# Mutating an antibody Fv against a Hamiltosporidium helix-turn-helix protein

A surface crowded with charges of both signs poses a chemical problem: a binder must replace the water around them while also covering the few nonpolar side chains between them. The largely helical site on this HTH cro/C1-type domain-containing protein from Hamiltosporidium was such a surface. All structures and binding effects described here were computed, and none were measured.

Target sequence: MPSDFDTKKVVLTKKIPSKPKEIKEEGETEKDFVGKEIGRIIAVKREEKKMTQKQLATRISKPSSLVSEWEHGIAVYDDKIADKFEKVLGIKIKRSNNRK

Starting antibody: VH: EVQLQESGPSLVKPSQTLSLTCSVTGDSDDSDHWSWIRKFPGNKLEYMGYITDTGRTRYHPSLKSRISITRDTSKNQYYLQLNSVTTEDTATYYCASMSLEVWGAGTTVTVSS VL: DIVLTQSPATLSVTPGDSVSLSCRASQSVSSNLHWYQQKSHESPRLLIKYASTLHSGIPSRFSGSGSGTDFTLSINSVETEDFGMYFCQQDNHFPSTFGGGTKLEIK

Backbone model:
Amino acid sequence: MPSDFDTKKVVLTKKIPSKPKEIKEEGETEKDFVGKEIGRIIAVKREEKKMTQKQLATRISKPSSLVSEWEHGIAVYDDKIADKFEKVLGIKIKRSNNRK
Amino acid sequence: EVQLQESGPSLVKPSQTLSLTCSVTGDSDDSDHWSWIRKFPGNKLEYMGYITDTGRTRYHPSLKSRISITRDTSKNQYYLQLNSVTTEDTATYYCASMSLEVWGAGTTVTVSS
Amino acid sequence: DIVLTQSPATLSVTPGDSVSLSCRASQSVSSNLHWYQQKSHESPRLLIKYASTLHSGIPSRFSGSGSGTDFTLSINSVETEDFGMYFCQQDNHFPSTFGGGTKLEIK
Repeated sequence: MPSDFDTKKVVLTKKIPSKPKEIKEEGETEKDFVGKEIGRIIAVKREEKKMTQKQLATRISKPSSLVSEWEHGIAVYDDKIADKFEKVLGIKIKRSNNRK
Repeated sequence: EVQLQESGPSLVKPSQTLSLTCSVTGDSDDSDHWSWIRKFPGNKLEYMGYITDTGRTRYHPSLKSRISITRDTSKNQYYLQLNSVTTEDTATYYCASMSLEVWGAGTTVTVSS
Repeated sequence: DIVLTQSPATLSVTPGDSVSLSCRASQSVSSNLHWYQQKSHESPRLLIKYASTLHSGIPSRFSGSGSGTDFTLSINSVETEDFGMYFCQQDNHFPSTFGGGTKLEIK
């Protein structure tokens, strides 16, 4: 196997800068993330309708990555996008002012 | 129809950096985010972290000081870098979709003098 | 981190028996609990997602139940290909965590 001095190959890989947002500062207003409950409801209903995330994304005119982020609960909540999911999937989504 | 395959060294010495590559092939109707998971001797599984298709990452708190997950979108490859390894990092390493529905075959890495 | 405790650690059964595997979470994970099978020298295979939703291509003899902290995977009439390790995984709290596994083995 390659030796421990083979780190040059790893160093030569150009990284796309990533900006993790793992920790919020104390005292900030609560960010209104989608969360796991809404994400699960979307994922379960989409699969019940035999739809892929790409197909759902097309139906709401959004990228597939946005659907994935909503289903994993890591997207920032947006009422207009929630409206699109409700219309296409026939579900109810709790609005931001009721999500505490 | 997505296939994942891990590659990298099978033996790494203590204090060195473990570097693994996840190569993604095939076509998927789903856009996805990629995760790294490892399985220790004794069958204990640990979720290490993820990278989104826009480059956002999140890491297991116990690994945060020494883990890096990066990507090269032109090659459809995703990378795990784990610094300052010890024998406790000996494990089988998997890449997987974030939903953990699709897993690579796994690659066993031994950390030993 | 959320601890998932699986029991029993080992189940020895004869093909045709029906079994239940338990997974208990240290705090509520709602229904964000998933079940995997892993056979020797293979990667994990998703069986059940969101506590009770059977994954595509998985035989209907597998079923899941529970919410909150107590979850069960059931296998009606175990077949010879079912022997191996079974893990639960929660995805409600980061980091995601796994149970210690239940080994299903032939008696």

Numbering is sequential along each chain, rather than by an antibody scheme. Each trial was compared with the current lead, initially the starting antibody, and mutations were carried forward only where stated.

## The CDR loops and the target helices

Trial 1, heavy-chain Thr52Phe/Ser99Tyr, replaced residues that grazed target Ile74 and His72, respectively. The pair weakened predicted affinity. Phe52 packed on target Ser68, Glu69 and Ile74, while Tyr99 met target His72 and hydrogen-bonded to Glu71. However, the pose shifted, and heavy-chain Asp29 and Asp53 lost hydrogen bonds, perhaps the price of accommodating larger rings.

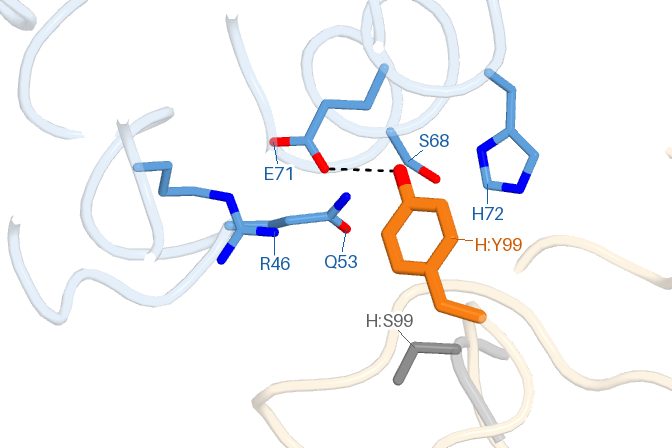
Heavy-chain Ser99Tyr near target Glu71 and His72, with the old side chain gray, the new one orange and target residues blue. Each close-up shows one of several predicted models, with close polar atoms joined by dashes; the description keeps to bonds found in a majority of the models.

Trial 2 was light-chain Tyr50Val/Asp91Ser. Tyr50 lay against target Arg40, Ala43 and Val44, while Asp91 held target Lys36 through a salt bridge and a backbone hydrogen bond. For this variant, predicted affinity declined sharply. No reliable pose emerged, and losing either the ring or the charge could have been responsible.

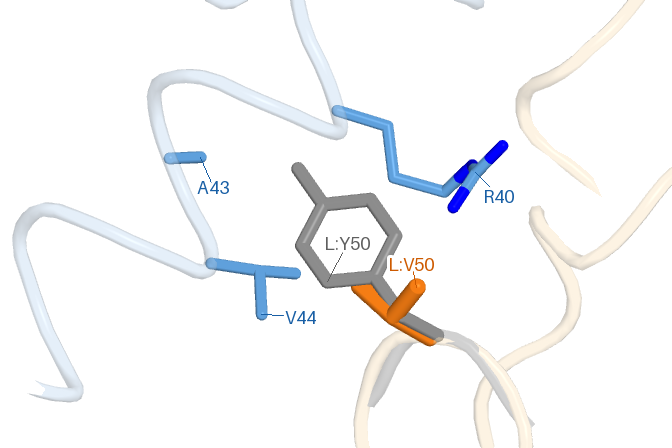
Light-chain Tyr50Val, overlaid on the earlier pose, with target Arg40, Ala43 and Val44.

Trial 3 combined heavy-chain Asp29Glu with light-chain Ser31Leu. Asp29 packed on target Thr52 and Lys54, bonding backbone to backbone with the latter, and Ser31 touched target Arg40. The mutant was classed as affinity-enhancing in the predictions and became the current lead. In a shifted pose, Glu29 kept the Thr52 contact and backbone bond. Leu31 may have covered Arg40's hydrocarbon stem better, although neither mutation was tested alone.

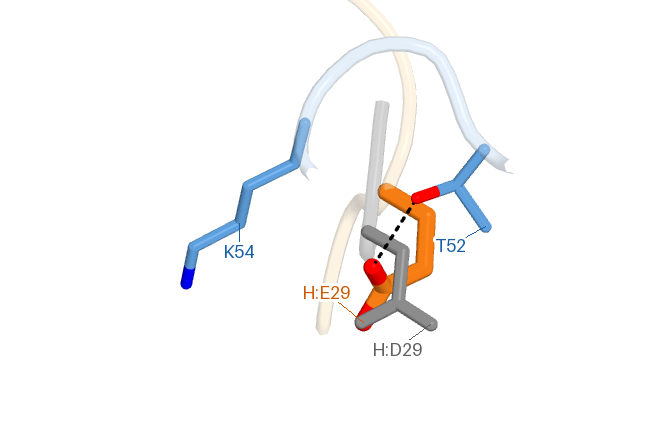
Heavy-chain Asp29Glu with target Thr52 and Lys54, the old binder overlaid on the new pose.

Trial 4 joined heavy-chain Thr57Asp, at a residue skimming target Glu25, to light-chain Tyr50Leu, on the Arg40/Ala43/Val44 patch. After these mutations, predicted affinity was much lower, and the complex could not be modelled confidently. Leucine may have been a poor substitute for a flat ring, and Asp57 may have repelled Glu25.

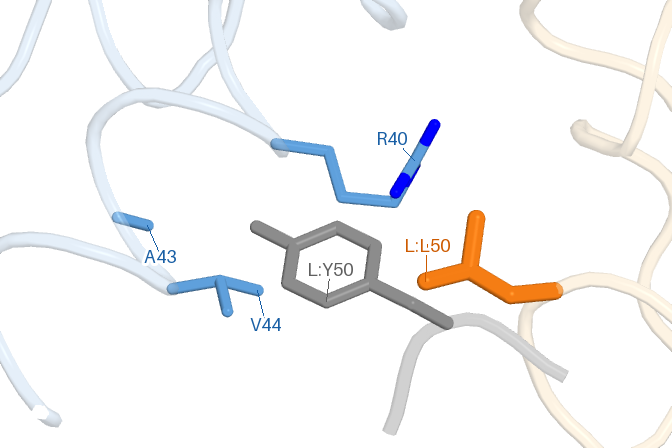
Light-chain Tyr50Leu with target Arg40, Ala43 and Val44.

## CDR-H2 and the loops facing target Lys36 and Arg40

Trial 5, heavy-chain Arg58His with light-chain Asn92Tyr, changed residues marginally touching target Glu25 and Lys36, respectively. The pair left predicted affinity about as it was. His58 made no stable contact, while Tyr92 packed on target Lys36 and hydrogen-bonded to Glu37. Losses elsewhere, including the bond from light-chain Asn32 to target Arg40, may have offset these gains.

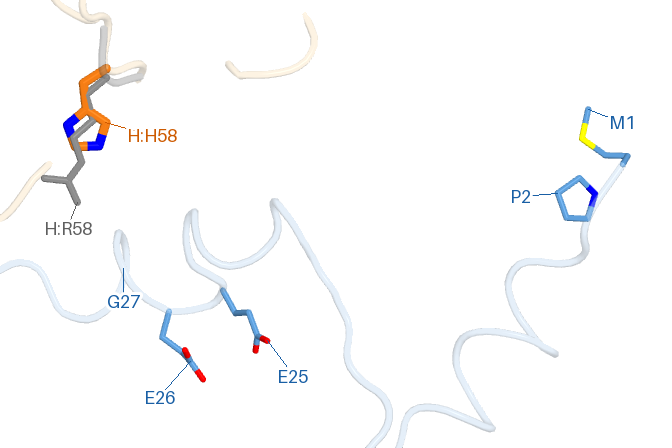
Heavy-chain Arg58His near target Glu25, Glu26 and Gly27.

Trial 6 was light-chain Ser30Ala/Asp91Asn. Ser30 brushed target Arg40, and Asp91, in the current lead, made a backbone hydrogen bond to target Lys36. The variant's computed affinity declined. Asn91 kept that bond, but Ala30 made no lasting contact and light-chain Asn32 lost its bond to Arg40. Removing a negative charge near these basic residues may have contributed.

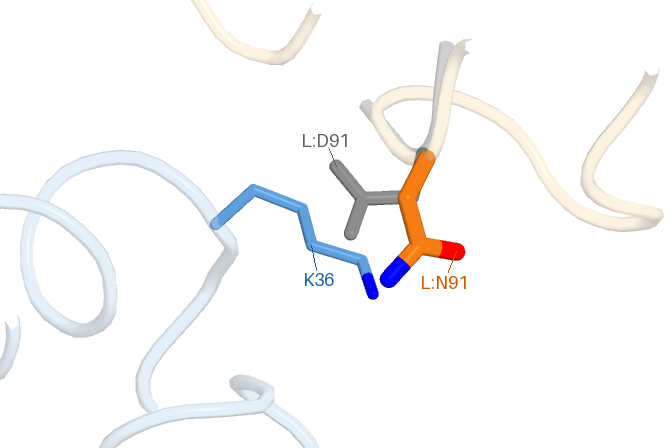
Light-chain Asp91Asn with target Lys36.

Trial 7 introduced heavy-chain Tyr50Asn/Thr52Asn. This tyrosine rested on target Ile74, and Thr52 lightly touched target Glu69 and Ile74. The predictions classed the mutant as strongly affinity-reducing, with no dependable pose. Small polar amides probably covered the nonpolar isoleucine poorly.

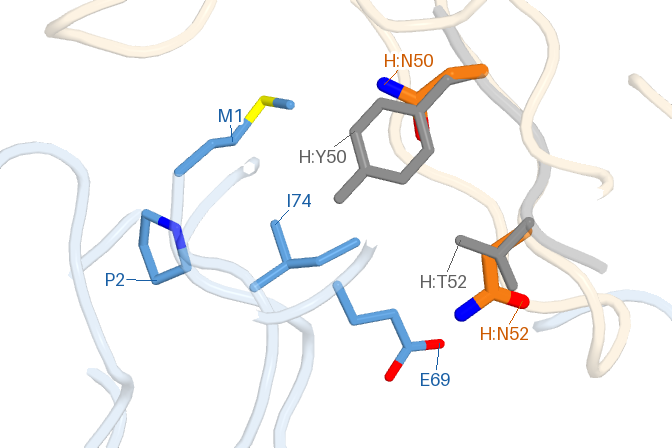
Heavy-chain Tyr50Asn/Thr52Asn, overlaid on the earlier pose, with target Glu69 and Ile74.

Trial 8 was heavy-chain Glu29Ala/Arg56Asp. Glu29 contacted target Thr52 and the Lys54 backbone, while Arg56 formed a salt bridge with target Glu69 and a hydrogen bond to the Ile74 backbone. Afterward, predicted affinity was far lower. Neither replacement held a steady contact, and heavy-chain His33 lost its bond to target Ser68. Reversing the charge facing Glu69 was a plausible cause.

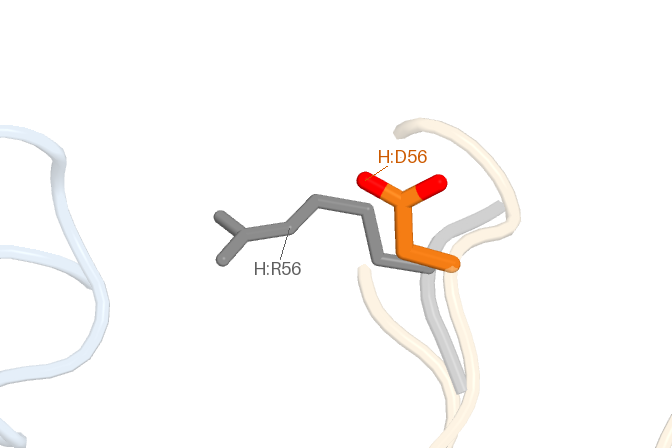
Heavy-chain Arg56Asp, the old binder overlaid on the new pose, with no target residue close enough to draw.

Trial 9 paired heavy-chain Arg56Lys, at the link to target Glu69 and Ile74, with light-chain Leu31Lys, against target Arg40. The pair weakened modelled affinity. Lys56 formed no persistent contact, suggesting that charge alone could not replace arginine's branched array of hydrogen-bond donors. Lys31 still packed on Arg40 but brought like charges together.

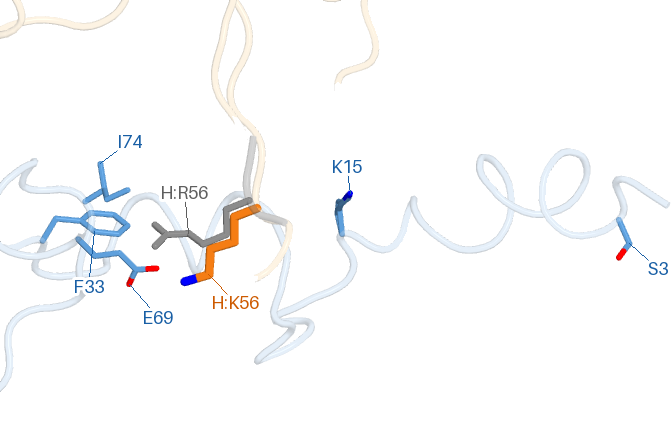
Heavy-chain Arg56Lys with target Phe33, Glu69 and Ile74.

Trial 10 combined heavy-chain Arg56Tyr, again at the Glu69 salt bridge, with light-chain Asn92Arg, at the fringe of target Lys36. For this variant, predicted affinity fell steeply and the pose was uncertain. Tyrosine could not form the salt bridge, and Arg92 may have repelled Lys36.

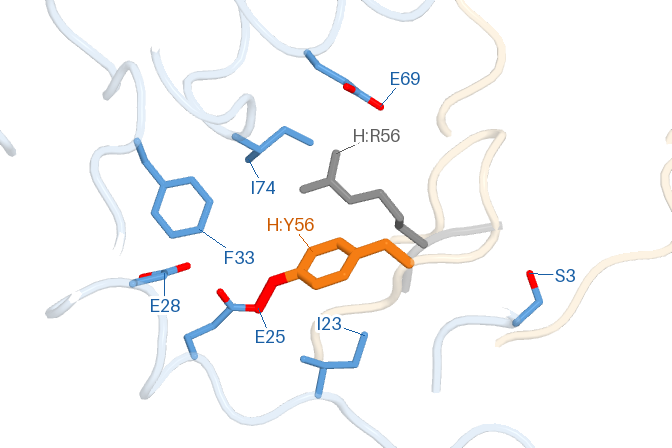
Heavy-chain Arg56Tyr with target Phe33, Glu69 and Ile74.

## CDR-H3, CDR-H1 and neighboring loops

Trial 11 joined heavy-chain Glu101Leu to light-chain Tyr50Gln. Glu101 sat near the like-charged target Glu47, and Tyr50 covered target Arg40, Ala43 and Val44. The mutant was classed as strongly affinity-reducing in the calculations, without a trustworthy pose. Any relief of repulsion was apparently insufficient, and every replacement of this tyrosine had now accompanied a large predicted loss.

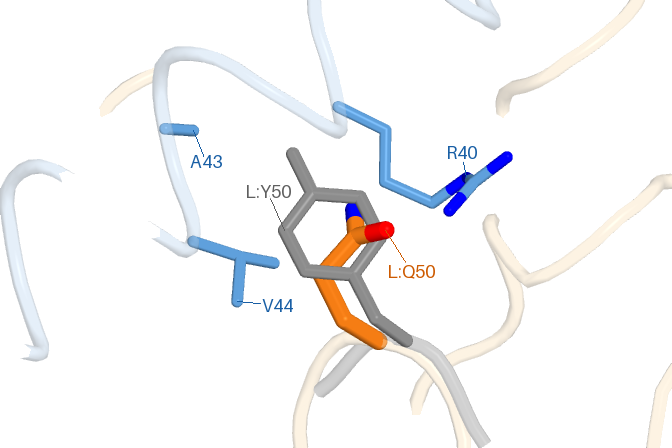
Light-chain Tyr50Gln, overlaid on the earlier pose, with target Arg40, Ala43 and Val44.

Trial 12, heavy-chain Arg56Gly/Glu101Met, removed both the partner of target Glu69 and the acid near target Glu47. After this change, predicted affinity was much lower, and no pose was well supported. The missing arginine was the likelier cause, although Glu101 was never changed alone.

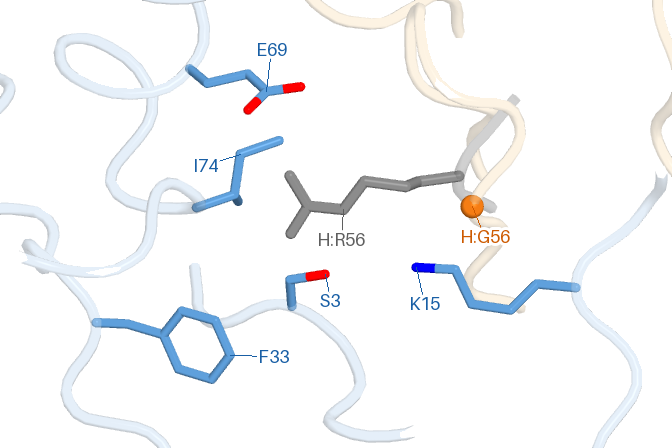
Heavy-chain Arg56Gly, overlaid on the earlier pose, with target Glu69 and Ile74.

Trial 13 combined heavy-chain His33Ile with light-chain Asn32Gln. His33 packed on and hydrogen-bonded to target Ser68, and Asn32 bonded to target Arg40. The pair improved predicted affinity, giving a new current lead. Ile33 packed on target Ser68 and Glu69, while the longer Gln32 kept the Arg40 bond and reached target Lys36. The broader packing may have outweighed the lost hydrogen bond.

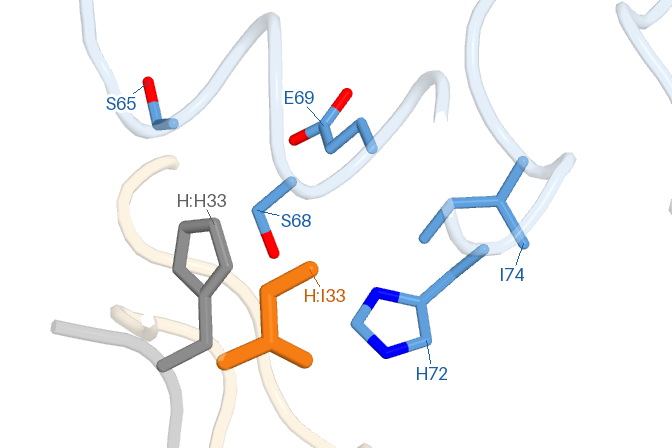
Heavy-chain His33Ile with target Ser68, Glu69 and His72.

Trial 14 paired heavy-chain Asp53Tyr with light-chain Ser96Pro. Asp53 hydrogen-bonded to target Ser65 near the like-charged Glu69, whereas Ser96 had no stable contact. The variant's computed affinity held roughly steady. Tyr53 packed on Ser65 and Pro96 stayed disengaged, so losing a bond and relieving a repulsion may have cancelled out.

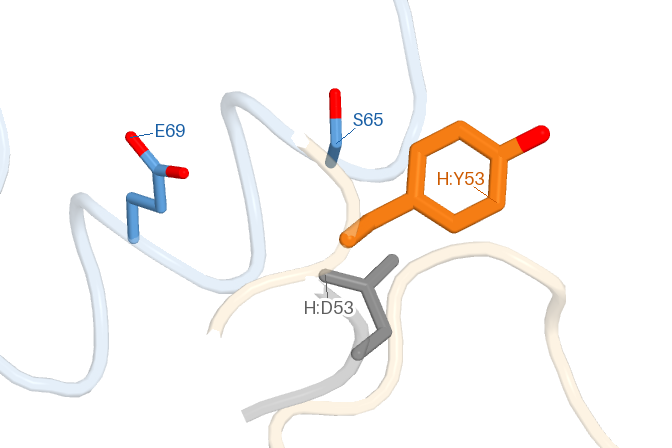
Heavy-chain Asp53Tyr with target Ser65 and Glu69.

## The edges of the interface

Trial 15 joined heavy-chain Thr57Tyr to light-chain Gln32Trp. Thr57 grazed target Pro20 and Glu22, while Gln32 engaged target Lys36 and Arg40. The predictions classed the mutant as affinity-reducing. Tyr57 gained packing and backbone bonds along target Pro20 to Ile23, but Trp32 packed without bonding to Arg40. Heavy-chain Glu29 and Asp30 also lost their hold on target Thr52 to Lys54, suggesting an unfavorable trade as the pose moved.

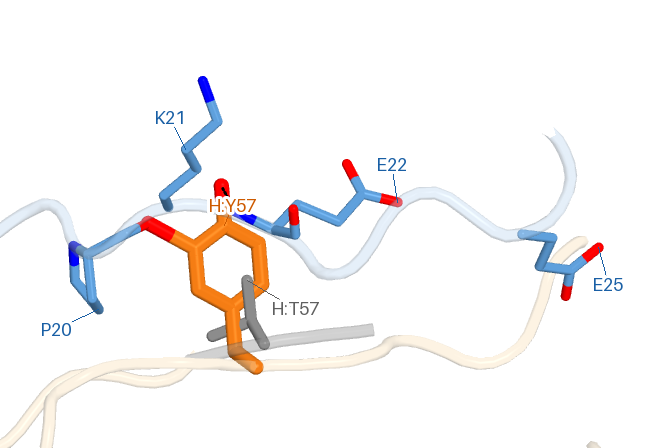
Heavy-chain Thr57Tyr with target Pro20, Lys21 and Glu22.

Trial 16 was light-chain Thr53Ile/Asn92Glu. Thr53 had no consistent contact, and Asn92 only just reached target Lys36. After these mutations, predicted affinity was higher, and the variant became the current lead. Ile53 packed on target Val44, a good nonpolar match. Glu92 packed on Lys36, where opposite charges may have helped even though no salt bridge appeared.

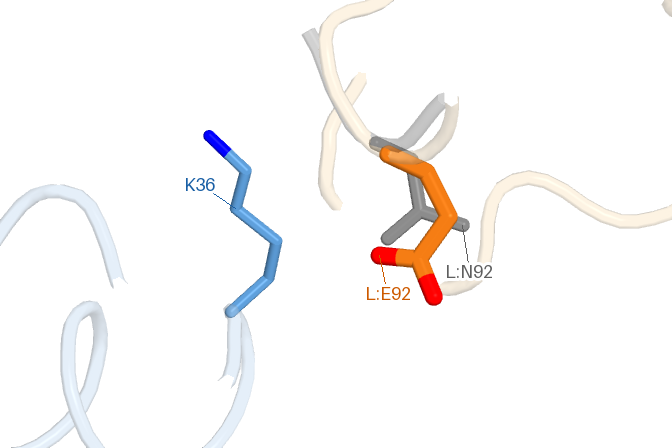
Light-chain Asn92Glu with target Lys36.

Trial 17 introduced heavy-chain Glu29Asp/Ser31Gly. Glu29 touched target Thr52 and the Lys54 backbone, and Ser31 made a backbone hydrogen bond to target Gln53. The pair left modelled affinity essentially unchanged. These contacts persisted and Asp29 added a backbone bond to Gln53, suggesting that this loop relied largely on its main chain.

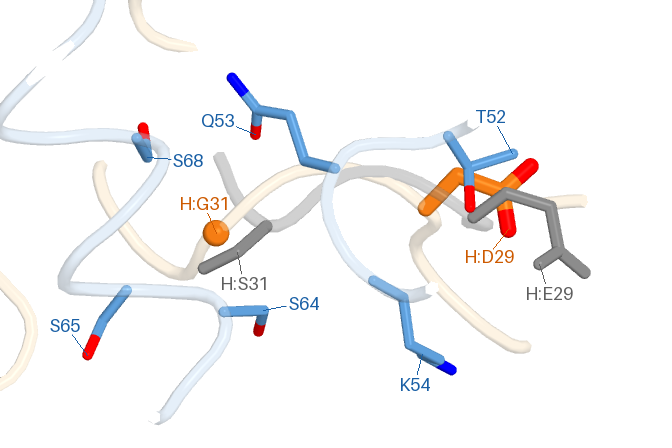
Heavy-chain Glu29Asp/Ser31Gly with target Thr52, Gln53 and Lys54.

Trial 18 combined heavy-chain Asp32Asn with light-chain Ser30Asn, at residues skimming target Ser68 and Arg40, respectively. For this variant, predicted affinity stayed about level. Asn32 bonded to target Ser64 and packed on Ser65, while Asn30 made no steady contact. The contacts did not explain why no gain followed.

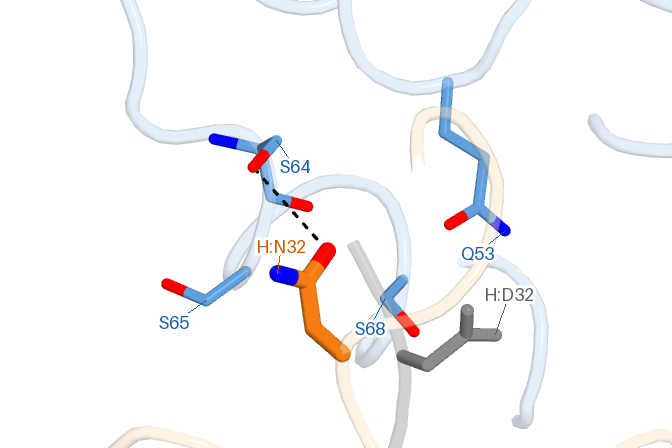
Heavy-chain Asp32Asn with target Ser64, Ser65 and Ser68, the old binder overlaid on the new pose.

## The resulting interface

The best design came from trial 16 and carried heavy-chain Asp29Glu/His33Ile and light-chain Ser31Leu/Asn32Gln/Thr53Ile/Asn92Glu. It was predicted to bind far better than the starting antibody, with a confidently modelled interface.

Its sequence: VH: EVQLQESGPSLVKPSQTLSLTCSVTGDSEDSDIWSWIRKFPGNKLEYMGYITDTGRTRYHPSLKSRISITRDTSKNQYYLQLNSVTTEDTATYYCASMSLEVWGAGTTVTVSS VL: DIVLTQSPATLSVTPGDSVSLSCRASQSVSLQLHWYQQKSHESPRLLIKYASILHSGIPSRFSGSGSGTDFTLSINSVETEDFGMYFCQQDEHFPSTFGGGTKLEIK

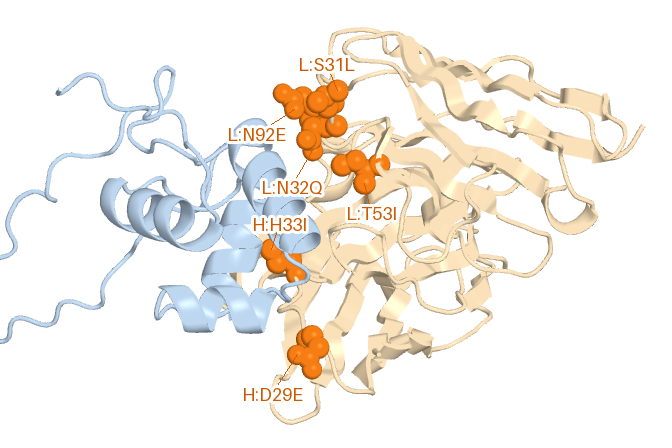
The final complex, with the target pale blue, the binder pale orange and side chains that differ from the start as orange spheres.

Because mutations came in pairs, individual preferences were inferred. On the heavy chain, the predictions favored Arg56 bridging target Glu69 and the Ile74 backbone, with Tyr50 and Met98 covering Ile74 and Ile33 against Glu69. They also favored preserving the backbone bonds between CDR-H1 and target Gln53 and Lys54.

On the light chain, they favored aromatic Tyr50 over target Arg40 and Val44, flanked by nonpolar Leu31 and Ile53, with the Gln32 amide bonding to Arg40. Acidic residues at 91 and 92 suited target Lys36, and framework Lys49 paired with target Glu47.

The predictions argued against replacing heavy-chain Arg56 or either Tyr50, placing positive charges beside target Lys36 or Arg40, and adding bulky rings whose new contacts came at the expense of existing hydrogen bonds.